Q: The target is an endonuclease/exonuclease/phosphatase domain-containing protein from Hibiscus trionum, possibly just one domain: MNSLLICWNVRGLGKPEKVRAVTKVVKSKKAKMAFLQESKMSLFAPSLIKRLKGRLFSECVFSPSVGASGGLISLWDGNFFRVRSSMVTDRWIGLVGLFVSCSSECLLINLYAPNDLPSRKRVFEEISEFIV

The starting binder is a nanobody: QVQLVETGGGSVQAGDSLTLSCAASERTSIIYVMGWYRQVPGKEREPVAALFIPRGKTNYADSVEGRFTISRDNAKNTMYLRMSSLKPEDTAVYYCAALEQGPVGSVYEYWGQGTQVTVSS

Predicted structure:
Amino acid sequence: MNSLLICWNVRGLGKPEKVRAVTKVVKSKKAKMAFLQESKMSLFAPSLIKRLKGRLFSECVFSPSVGASGGLISLWDGNFFRVRSSMVTDRWIGLVGLFVSCSSECLLINLYAPNDLPSRKRVFEEISEFIV
Amino acid sequence: QVQLVETGGGSVQAGDSLTLSCAASERTSIIYVMGWYRQVPGKEREPVAALFIPRGKTNYADSVEGRFTISRDNAKNTMYLRMSSLKPEDTAVYYCAALEQGPVGSVYEYWGQGTQVTVSS
């Protein structure tokens, strides 16, 4: 396996060519998970999500873009990673689950950290509290 | 299915305050975002405010930051949008929305019927 997880700040998914570029990269890398930041999706778009999933990903969690949050999309193959629980905020999506190939429970974070230090510190405190 | 019902719309003068309410028909622990959107005729629906559950983090569109407050009564399955310092530009149909995490990694989006807010100069 060459790439299991792709993290990508896409800076908008409004243009079809960007969506094609994202799907091309995840397919060529045979990704099992894709964490996308700055989606700019303020409304859920079933057809866009279906295209992003393609044949690679069975699962999706979505955080809408409102104000400075930018929006997040987490995609994964449920046969690779089985989620037990999730947390969705404006700046991060947490997935607690198991890799099917081993029984180790893991927390995976899709993060769009704020620029300013006080807000960044609050986000990391939120994540730390979720871990405990 | 969750049904959302907005109340509290109406006509007011510029500078006035108005509070919108959004009641959900059923209590559900799987709603992870609730929000307000608005639409002016001939334009696309735009986000106004969002509340992320269960932590309660809020986000606002730049045009309403500092004037509008989204909140939730956890016990009553009701979300609010307190709008202060209203401007004629805030005139729109306001929609309550919710996102539900569905089975098999699906996301369900629920919308209310909309409530008219009209702000006269």
């Amino acid at each position: 396996m060459n790439s299991l997880l792709i993290c990508w700040n896409v800076r908008g998914l409004g243009k079809p060519e960007k969506v094609r570029a994202v799907t091309k990269v995840v397919k060529s890398k045979k990704a099992k998970m894709a964490f996308l930041q700055e989606s700019k999706m303020s409304l859920f778009a079933p057809s866009l999500i279906k295209r992003l999933k393609g044949r690679l990903f069975s699962e999706c969690v979505f955080s809408p873009s409102v104000g400075a949050s930018g929006g997040l999309i987490s995609l994964w193959d449920g046969n690779f990673f089985r989620v037990r629980s999730s947390m969705v905020t404006d700046r991060w999506i947490g997935l607690v689950g198991l890799f099917v190939s081993c029984s180790s429970e893991c927390l995976l974070i899709n993060l769009y950290a704020p620029n300013d230090l006080p807000s960044r510190k609050r986000v990391f405190e939120e994540i730390s509290e979720f871990i405990v | 299915q969750v049904q959302l019902v907005e109340t509290g719309g109406g006509s007011v003068q510029a500078g006035d305050s108005l509070t919108l309410s959004c009641a959900a028909s059923e209590r559900t622990s799987i709603i992870y975002v609730m929000g307000w959107y608005r639409q002016v005729p001939g334009k696309e629906r735009e986000p106004v405010a969002a509340l992320f559950i269960p932590r309660g983090k809020t986000n606002y569109a730049d045009s309403v930051e500092g004037r509008f407050t989204i909140s939730r009564d956890n016990a009553k399955n009701t979300m609010y949008l307190r709008m202060s310092s209203l401007k004629p530009e805030d005139t729109a149909v306001y929609y309550c929305a919710a996102l539900e995490q569905g089975p098999v990694g699906s996301v369900y989006e629920y919308w209310g019927q909309g409530t008219q807010v009209t702000v006269s100069s």

Where do they meet?

A: The site spans the target's Ser42 to Pro46, its strand and loop from Ser58 to Ser69, its Val83 to Asp90, and Glu126 in a helix. Numbering is sequential along each chain. All structures and binding effects here are computed, not measured.

Q: What does mutating the binder's Lys57 to Tyr do in CDR2?

A: Predicted binding is weaker. Tyrosine reaches the target's Arg122 and Glu126 but gives up lysine's salt bridge to target Asp90, which probably matters more. The starting design stays.

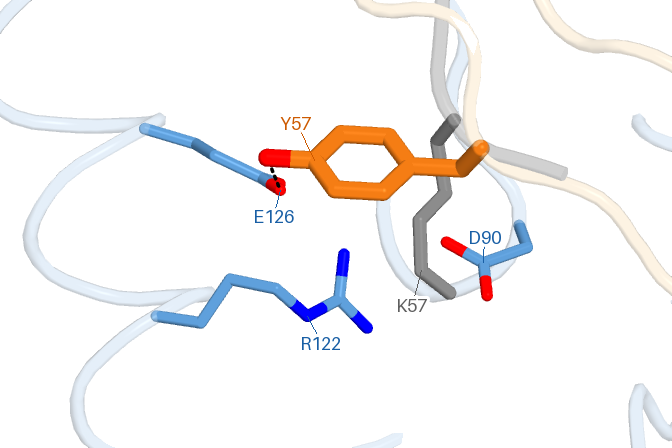
Lys57 to Tyr, with the old side chain gray, the new one orange, and target Asp90, Arg122 and Glu126 blue. Only one of the repeated predictions is pictured each time, with dashes for its possible hydrogen bonds; only those that persist from model to model count as bonds in the text.

Q: And Val107 to Ser, in CDR3?

A: This variant outperforms the start in silico and becomes the best design so far. Valine rests against target Phe44, whereas serine pairs backbone to backbone with target Cys60 and hydrogen-bonds to target Phe62's backbone. Binder Gly105 gives up its own bond to Cys60, so the loop seems to settle differently along the strand.

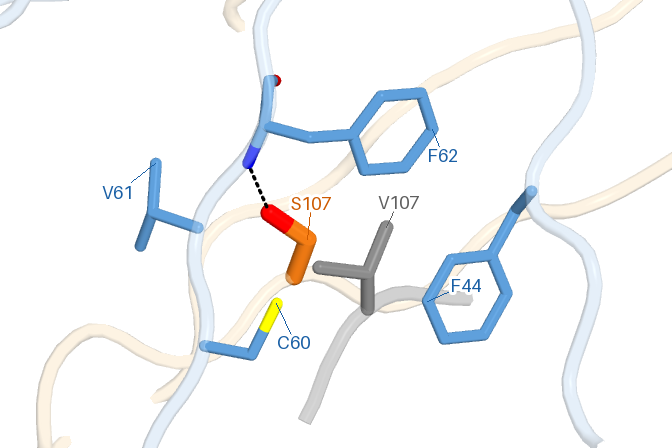
Val107 to Ser, with target Phe44, Cys60 and Phe62.

Q: What about Lys57 to Asp?

A: It underperforms the best design so far in silico. The salt bridge gives way to a negative charge near the target's acidic Asp90 and Glu126, which likely repel it. Lysine stays.

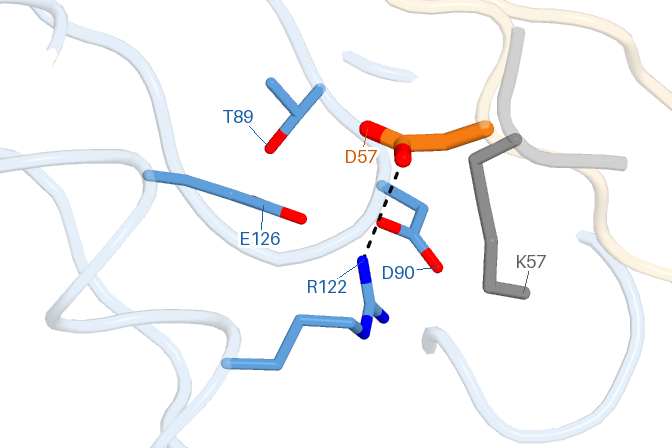
Lys57 to Asp, near target Asp90 and Glu126.

Q: How does Arg55 to Gln fare, also in CDR2?

A: Predicted binding is stronger, and the mutation is kept. Arginine contacts target Glu126 and forms a salt bridge with target Glu129. Glutamine loses that bridge but lies against the target's Thr89 and hydrogen-bonds to its Glu126 and Asp90 backbone. A shorter, neutral amide apparently fits this polar patch better.

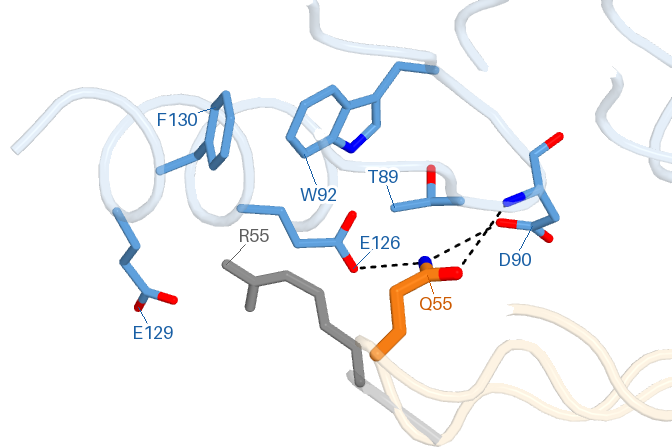
Arg55 to Gln, among target Thr89, Asp90, Glu126 and Glu129.

Q: Suppose Tyr32 to Phe in CDR1 comes with Asn59 to Tyr in CDR2?

A: The pair underperforms by a wide margin in silico and is dropped. Phenylalanine still touches target Val88 but lacks the hydroxyl that bonds to target Phe62's backbone. Tyr59 preserves asparagine's contacts with target Val66 and Asp90. The missing hydroxyl is a plausible cause, though neither mutation is tested alone.

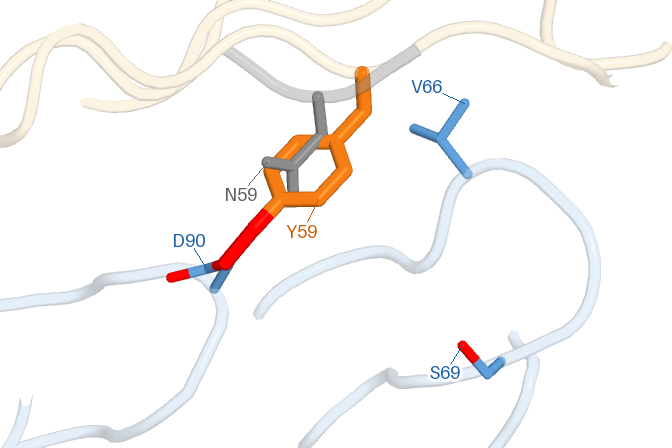
Asn59 to Tyr, with target Val66, Ser69 and Asp90.

Q: What of Lys57 to Tyr together with Ser107 to Thr?

A: Predicted binding is far weaker, so neither is kept. Tyrosine hydrogen-bonds to target Glu126 but again forfeits the salt bridge. Threonine still bonds to target Cys60, yet loses serine's backbone pairing and its bond to target Phe62. Tyr57 is unfavorable alone in the starting design; threonine's share is uncertain.

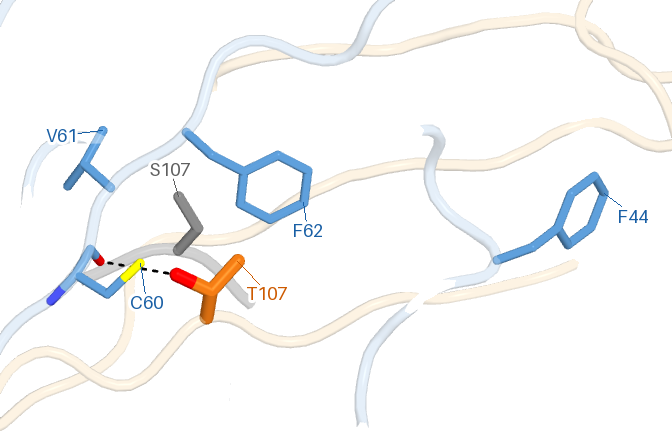
Ser107 to Thr, beside target Cys60, Val61 and Phe62.

Q: And Gln101 to Leu with Val104 to Arg, both in CDR3?

A: This variant outperforms the best design so far in silico and replaces it. Leucine loses glutamine's hydrogen bond to target Ser86 and only grazes the surface. Arginine keeps valine's contact with target Glu59 and adds a salt bridge to it. That charge pairing may explain the gain, but the two effects cannot be separated.

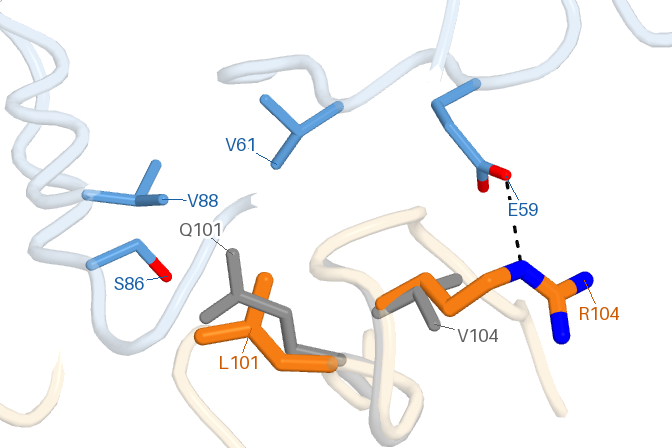
Gln101 to Leu and Val104 to Arg, with target Glu59, Val61 and Ser86.

Q: What happens with Pro54 to Tyr in CDR2?

A: Predicted binding is about the same. Either residue leans on target Met87, and the larger ring finds no additional partner. Proline stays.

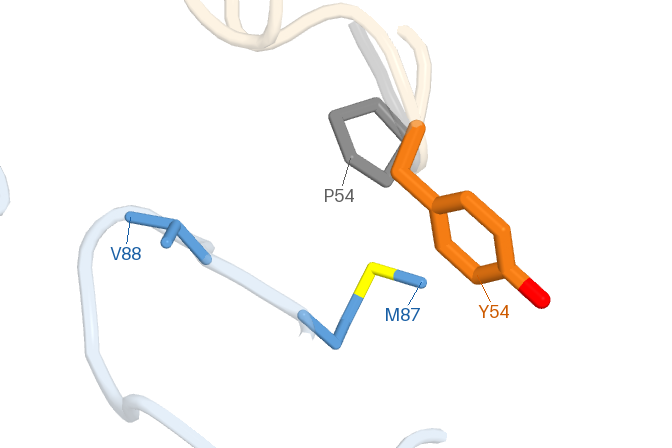
Pro54 to Tyr, by target Met87 and Val88.

Q: How about Gly105 to Lys in CDR3?

A: It underperforms in silico, so glycine remains. Glycine hardly reaches the target, while lysine lies along target Val83, Arg84 and Ser85. Elsewhere, however, binder Gln55 loses its hydrogen bonds to target Asp90, which may outweigh the added contact.

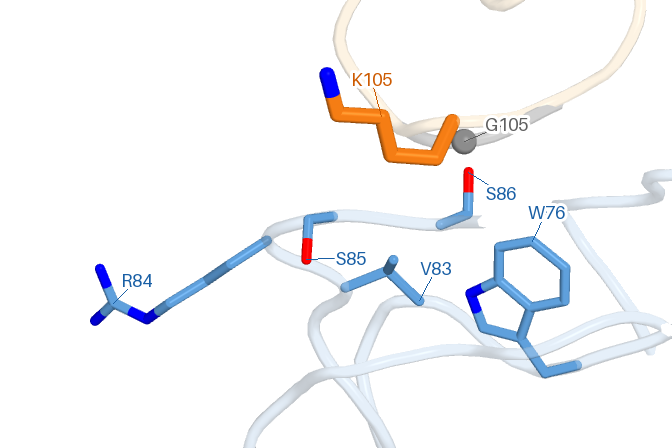
Gly105 to Lys, with target Val83, Arg84 and Ser85.

Q: What does reverting Ser107 to Val do?

A: Predicted binding is weaker, and serine is retained. Valine touches target Val61 and Phe62 but makes neither of serine's hydrogen bonds to the strand, and binder Arg104 loses its salt bridge. This supports the idea that serine anchors CDR3.

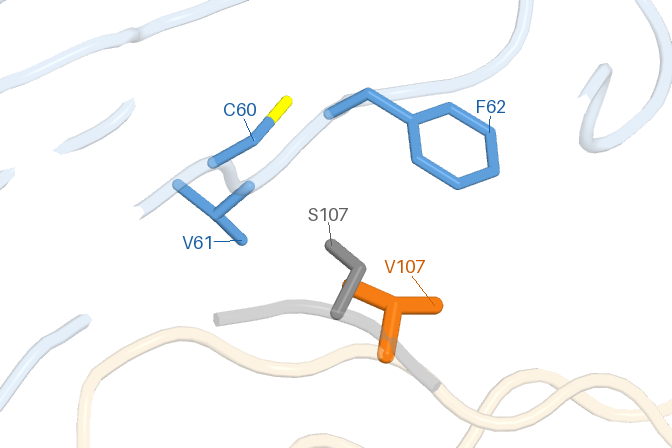
Ser107 to Val, alongside target Cys60, Val61 and Phe62.

Q: And Val33 to Asp in CDR1, combined with Pro54 to Tyr?

A: In silico, the combination underperforms heavily and is discarded. Aspartate loses valine's contact with target Pro64, position 54 moves from target Met87 to Val88, and the nanobody sits differently. Since Tyr54 alone changes little, suspicion falls on aspartate or on the pairing.

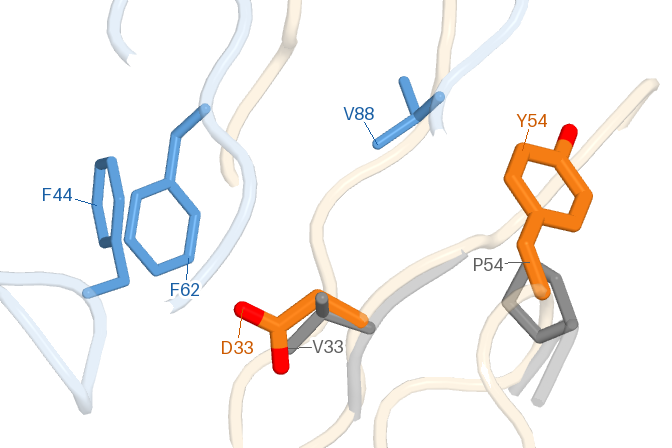
Val33 to Asp and Pro54 to Tyr near target Phe44, Phe62 and Val88, with the old binder overlaid on the new pose.

Q: What about Phe52 to Leu in CDR2 with Glu109 to Tyr in CDR3?

A: Predicted binding is much weaker, and both are dropped. Leucine keeps contact with target Asp90 but loses target Pro64 and Thr89. Tyrosine engages target Phe44, Pro46 and Phe62, where glutamate makes little contact, yet the binder shifts and its Pro47 and Ala50 leave target Val66. Either mutation could be responsible.

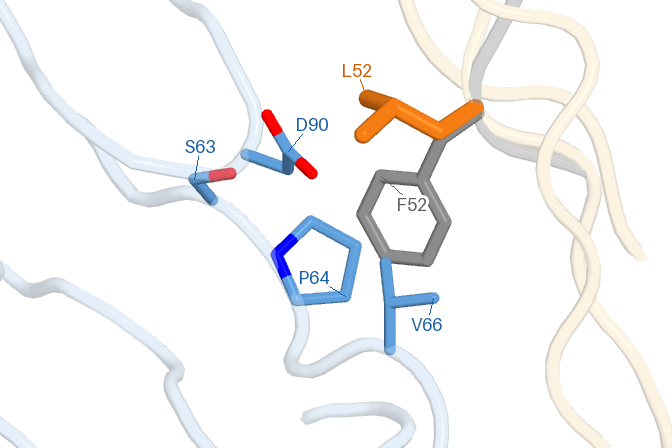
Phe52 to Leu near target Pro64, Val66 and Asp90, with the old binder overlaid on the new pose.

Q: How do Leu99 to Met and Gly105 to Leu fare together in CDR3?

A: They underperform greatly in silico and are not carried forward. Methionine retains target Phe62 and Pro64 but loses target Leu43. Leu105 gains target Trp76 and Val83, while binder Gln55 and Ser106 lose bonds to the target's backbone. As with lysine, bulk at 105 may disturb the fit, though methionine could contribute.

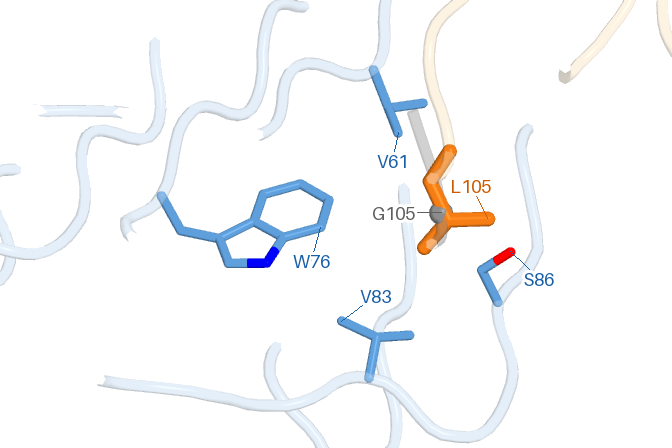
Gly105 to Leu, with target Val61, Trp76 and Val83.

Q: What does Val33 to Asp do alone?

A: Predicted binding is weaker, so valine stays. Aspartate touches target Phe62 instead of Pro64, and the binder again shifts, losing contacts with target Val66. A charge probably suits this nonpolar patch poorly.

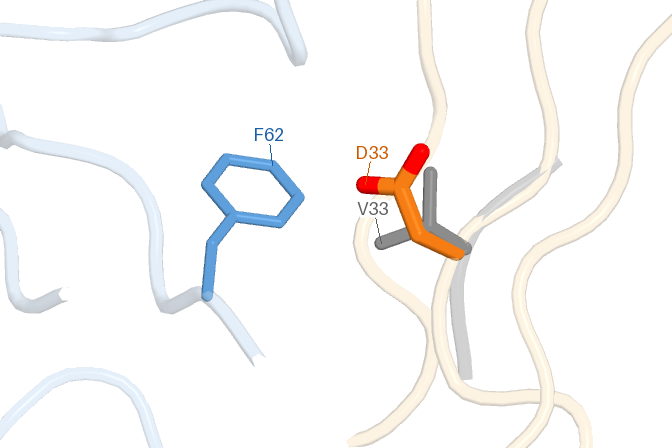
Val33 to Asp beside target Phe62, with the old binder overlaid on the new pose.

Q: And Phe52 to Glu?

A: This variant underperforms severely in silico and is set aside. Glutamate hydrogen-bonds to target Asp90's backbone, but brings like charges together and loses the ring's contact with target Pro64. Leucine loses that contact too, suggesting that the aromatic ring matters.

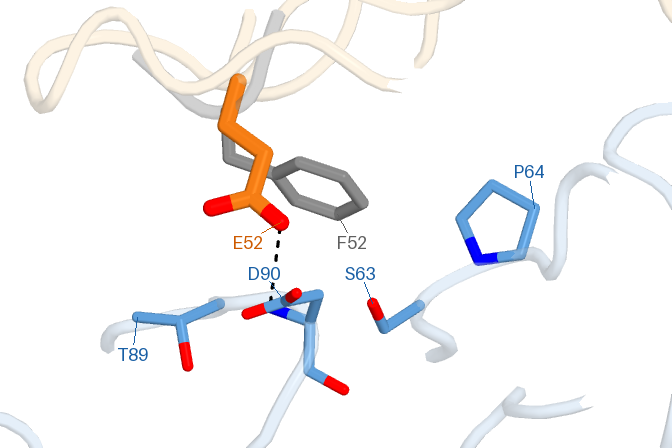
Phe52 to Glu, among target Pro64, Thr89 and Asp90.

Q: What follows from Gln55 to Asp with Ser107 to Arg?

A: Predicted binding is far weaker, and neither is adopted. Aspartate trades glutamine's hydrogen bonds for likely repulsion from target Asp90 and Glu126. Arginine loses serine's bonds to the strand and merely brushes target Phe44. The binder shifts, and either change could account for the loss.

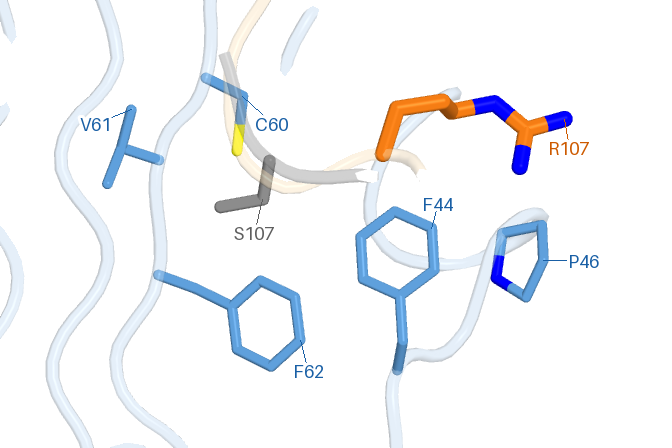
Ser107 to Arg, with target Phe44, Cys60 and Phe62.

Q: How does Pro54 to Val compare?

A: It performs about equally in silico, so proline remains. Valine meets target Met87 just as proline does, suggesting a tolerant position.

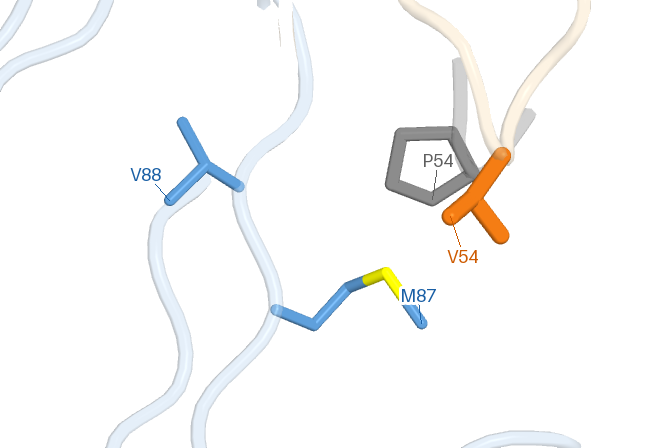
Pro54 to Val, next to target Met87 and Val88.

Q: And Gln55 to Leu?

A: Predicted binding is weaker, and glutamine stays. Leucine touches target Asp90, but the hydrogen bonds to it and to target Glu126 disappear, and the binder moves. Similar size seems insufficient without the amide.

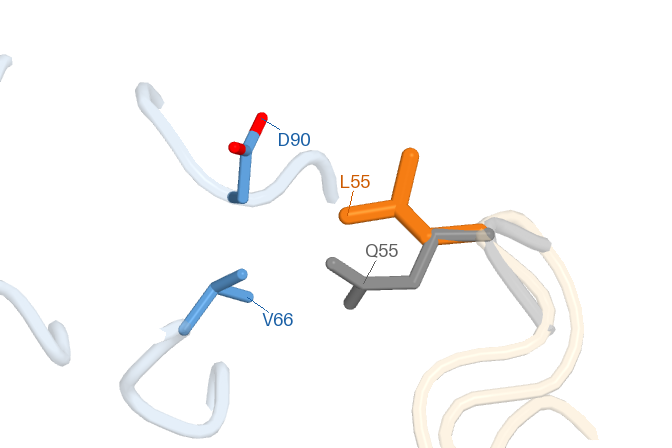
Gln55 to Leu near target Val66 and Asp90, with the old binder overlaid on the new pose.

Q: Which design is best overall?

A: The one carrying Arg55 to Gln, Gln101 to Leu, Val104 to Arg and Val107 to Ser. It far outperforms the start in silico, with a confidently predicted interface: QVQLVETGGGSVQAGDSLTLSCAASERTSIIYVMGWYRQVPGKEREPVAALFIPQGKTNYADSVEGRFTISRDNAKNTMYLRMSSLKPEDTAVYYCAALELGPRGSSYEYWGQGTQVTVSS

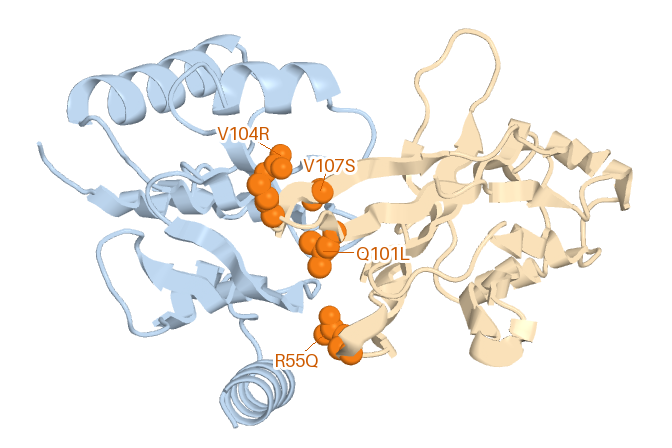
The final complex, with the target pale blue, the binder pale orange, and side chains that differ from the start as orange spheres.

Q: What does this target want from a binder?

A: The predictions favor a nonpolar center flanked by polar anchors. The binder's Val33, Phe52 and Leu99 cover target Pro64, while its framework Tyr37 and Trp111 meet target Leu43 and Phe44. Along the target's Glu59 to Phe62, they favor a small hydrogen-bonding serine at binder position 107, and possibly Tyr32's hydroxyl and Arg104's positive charge. Near target Asp90 and Glu126, they favor a neutral amide at binder position 55 and lysine at 57. Position 54 accepts proline, valine or tyrosine.

They disfavor acidic side chains at binder positions 33, 52 and 57, and probably at 55, as well as bulk at 105 or 107. Extra surface contact generally fails to improve predicted binding when it costs the hydrogen bonds or salt bridges at these anchors.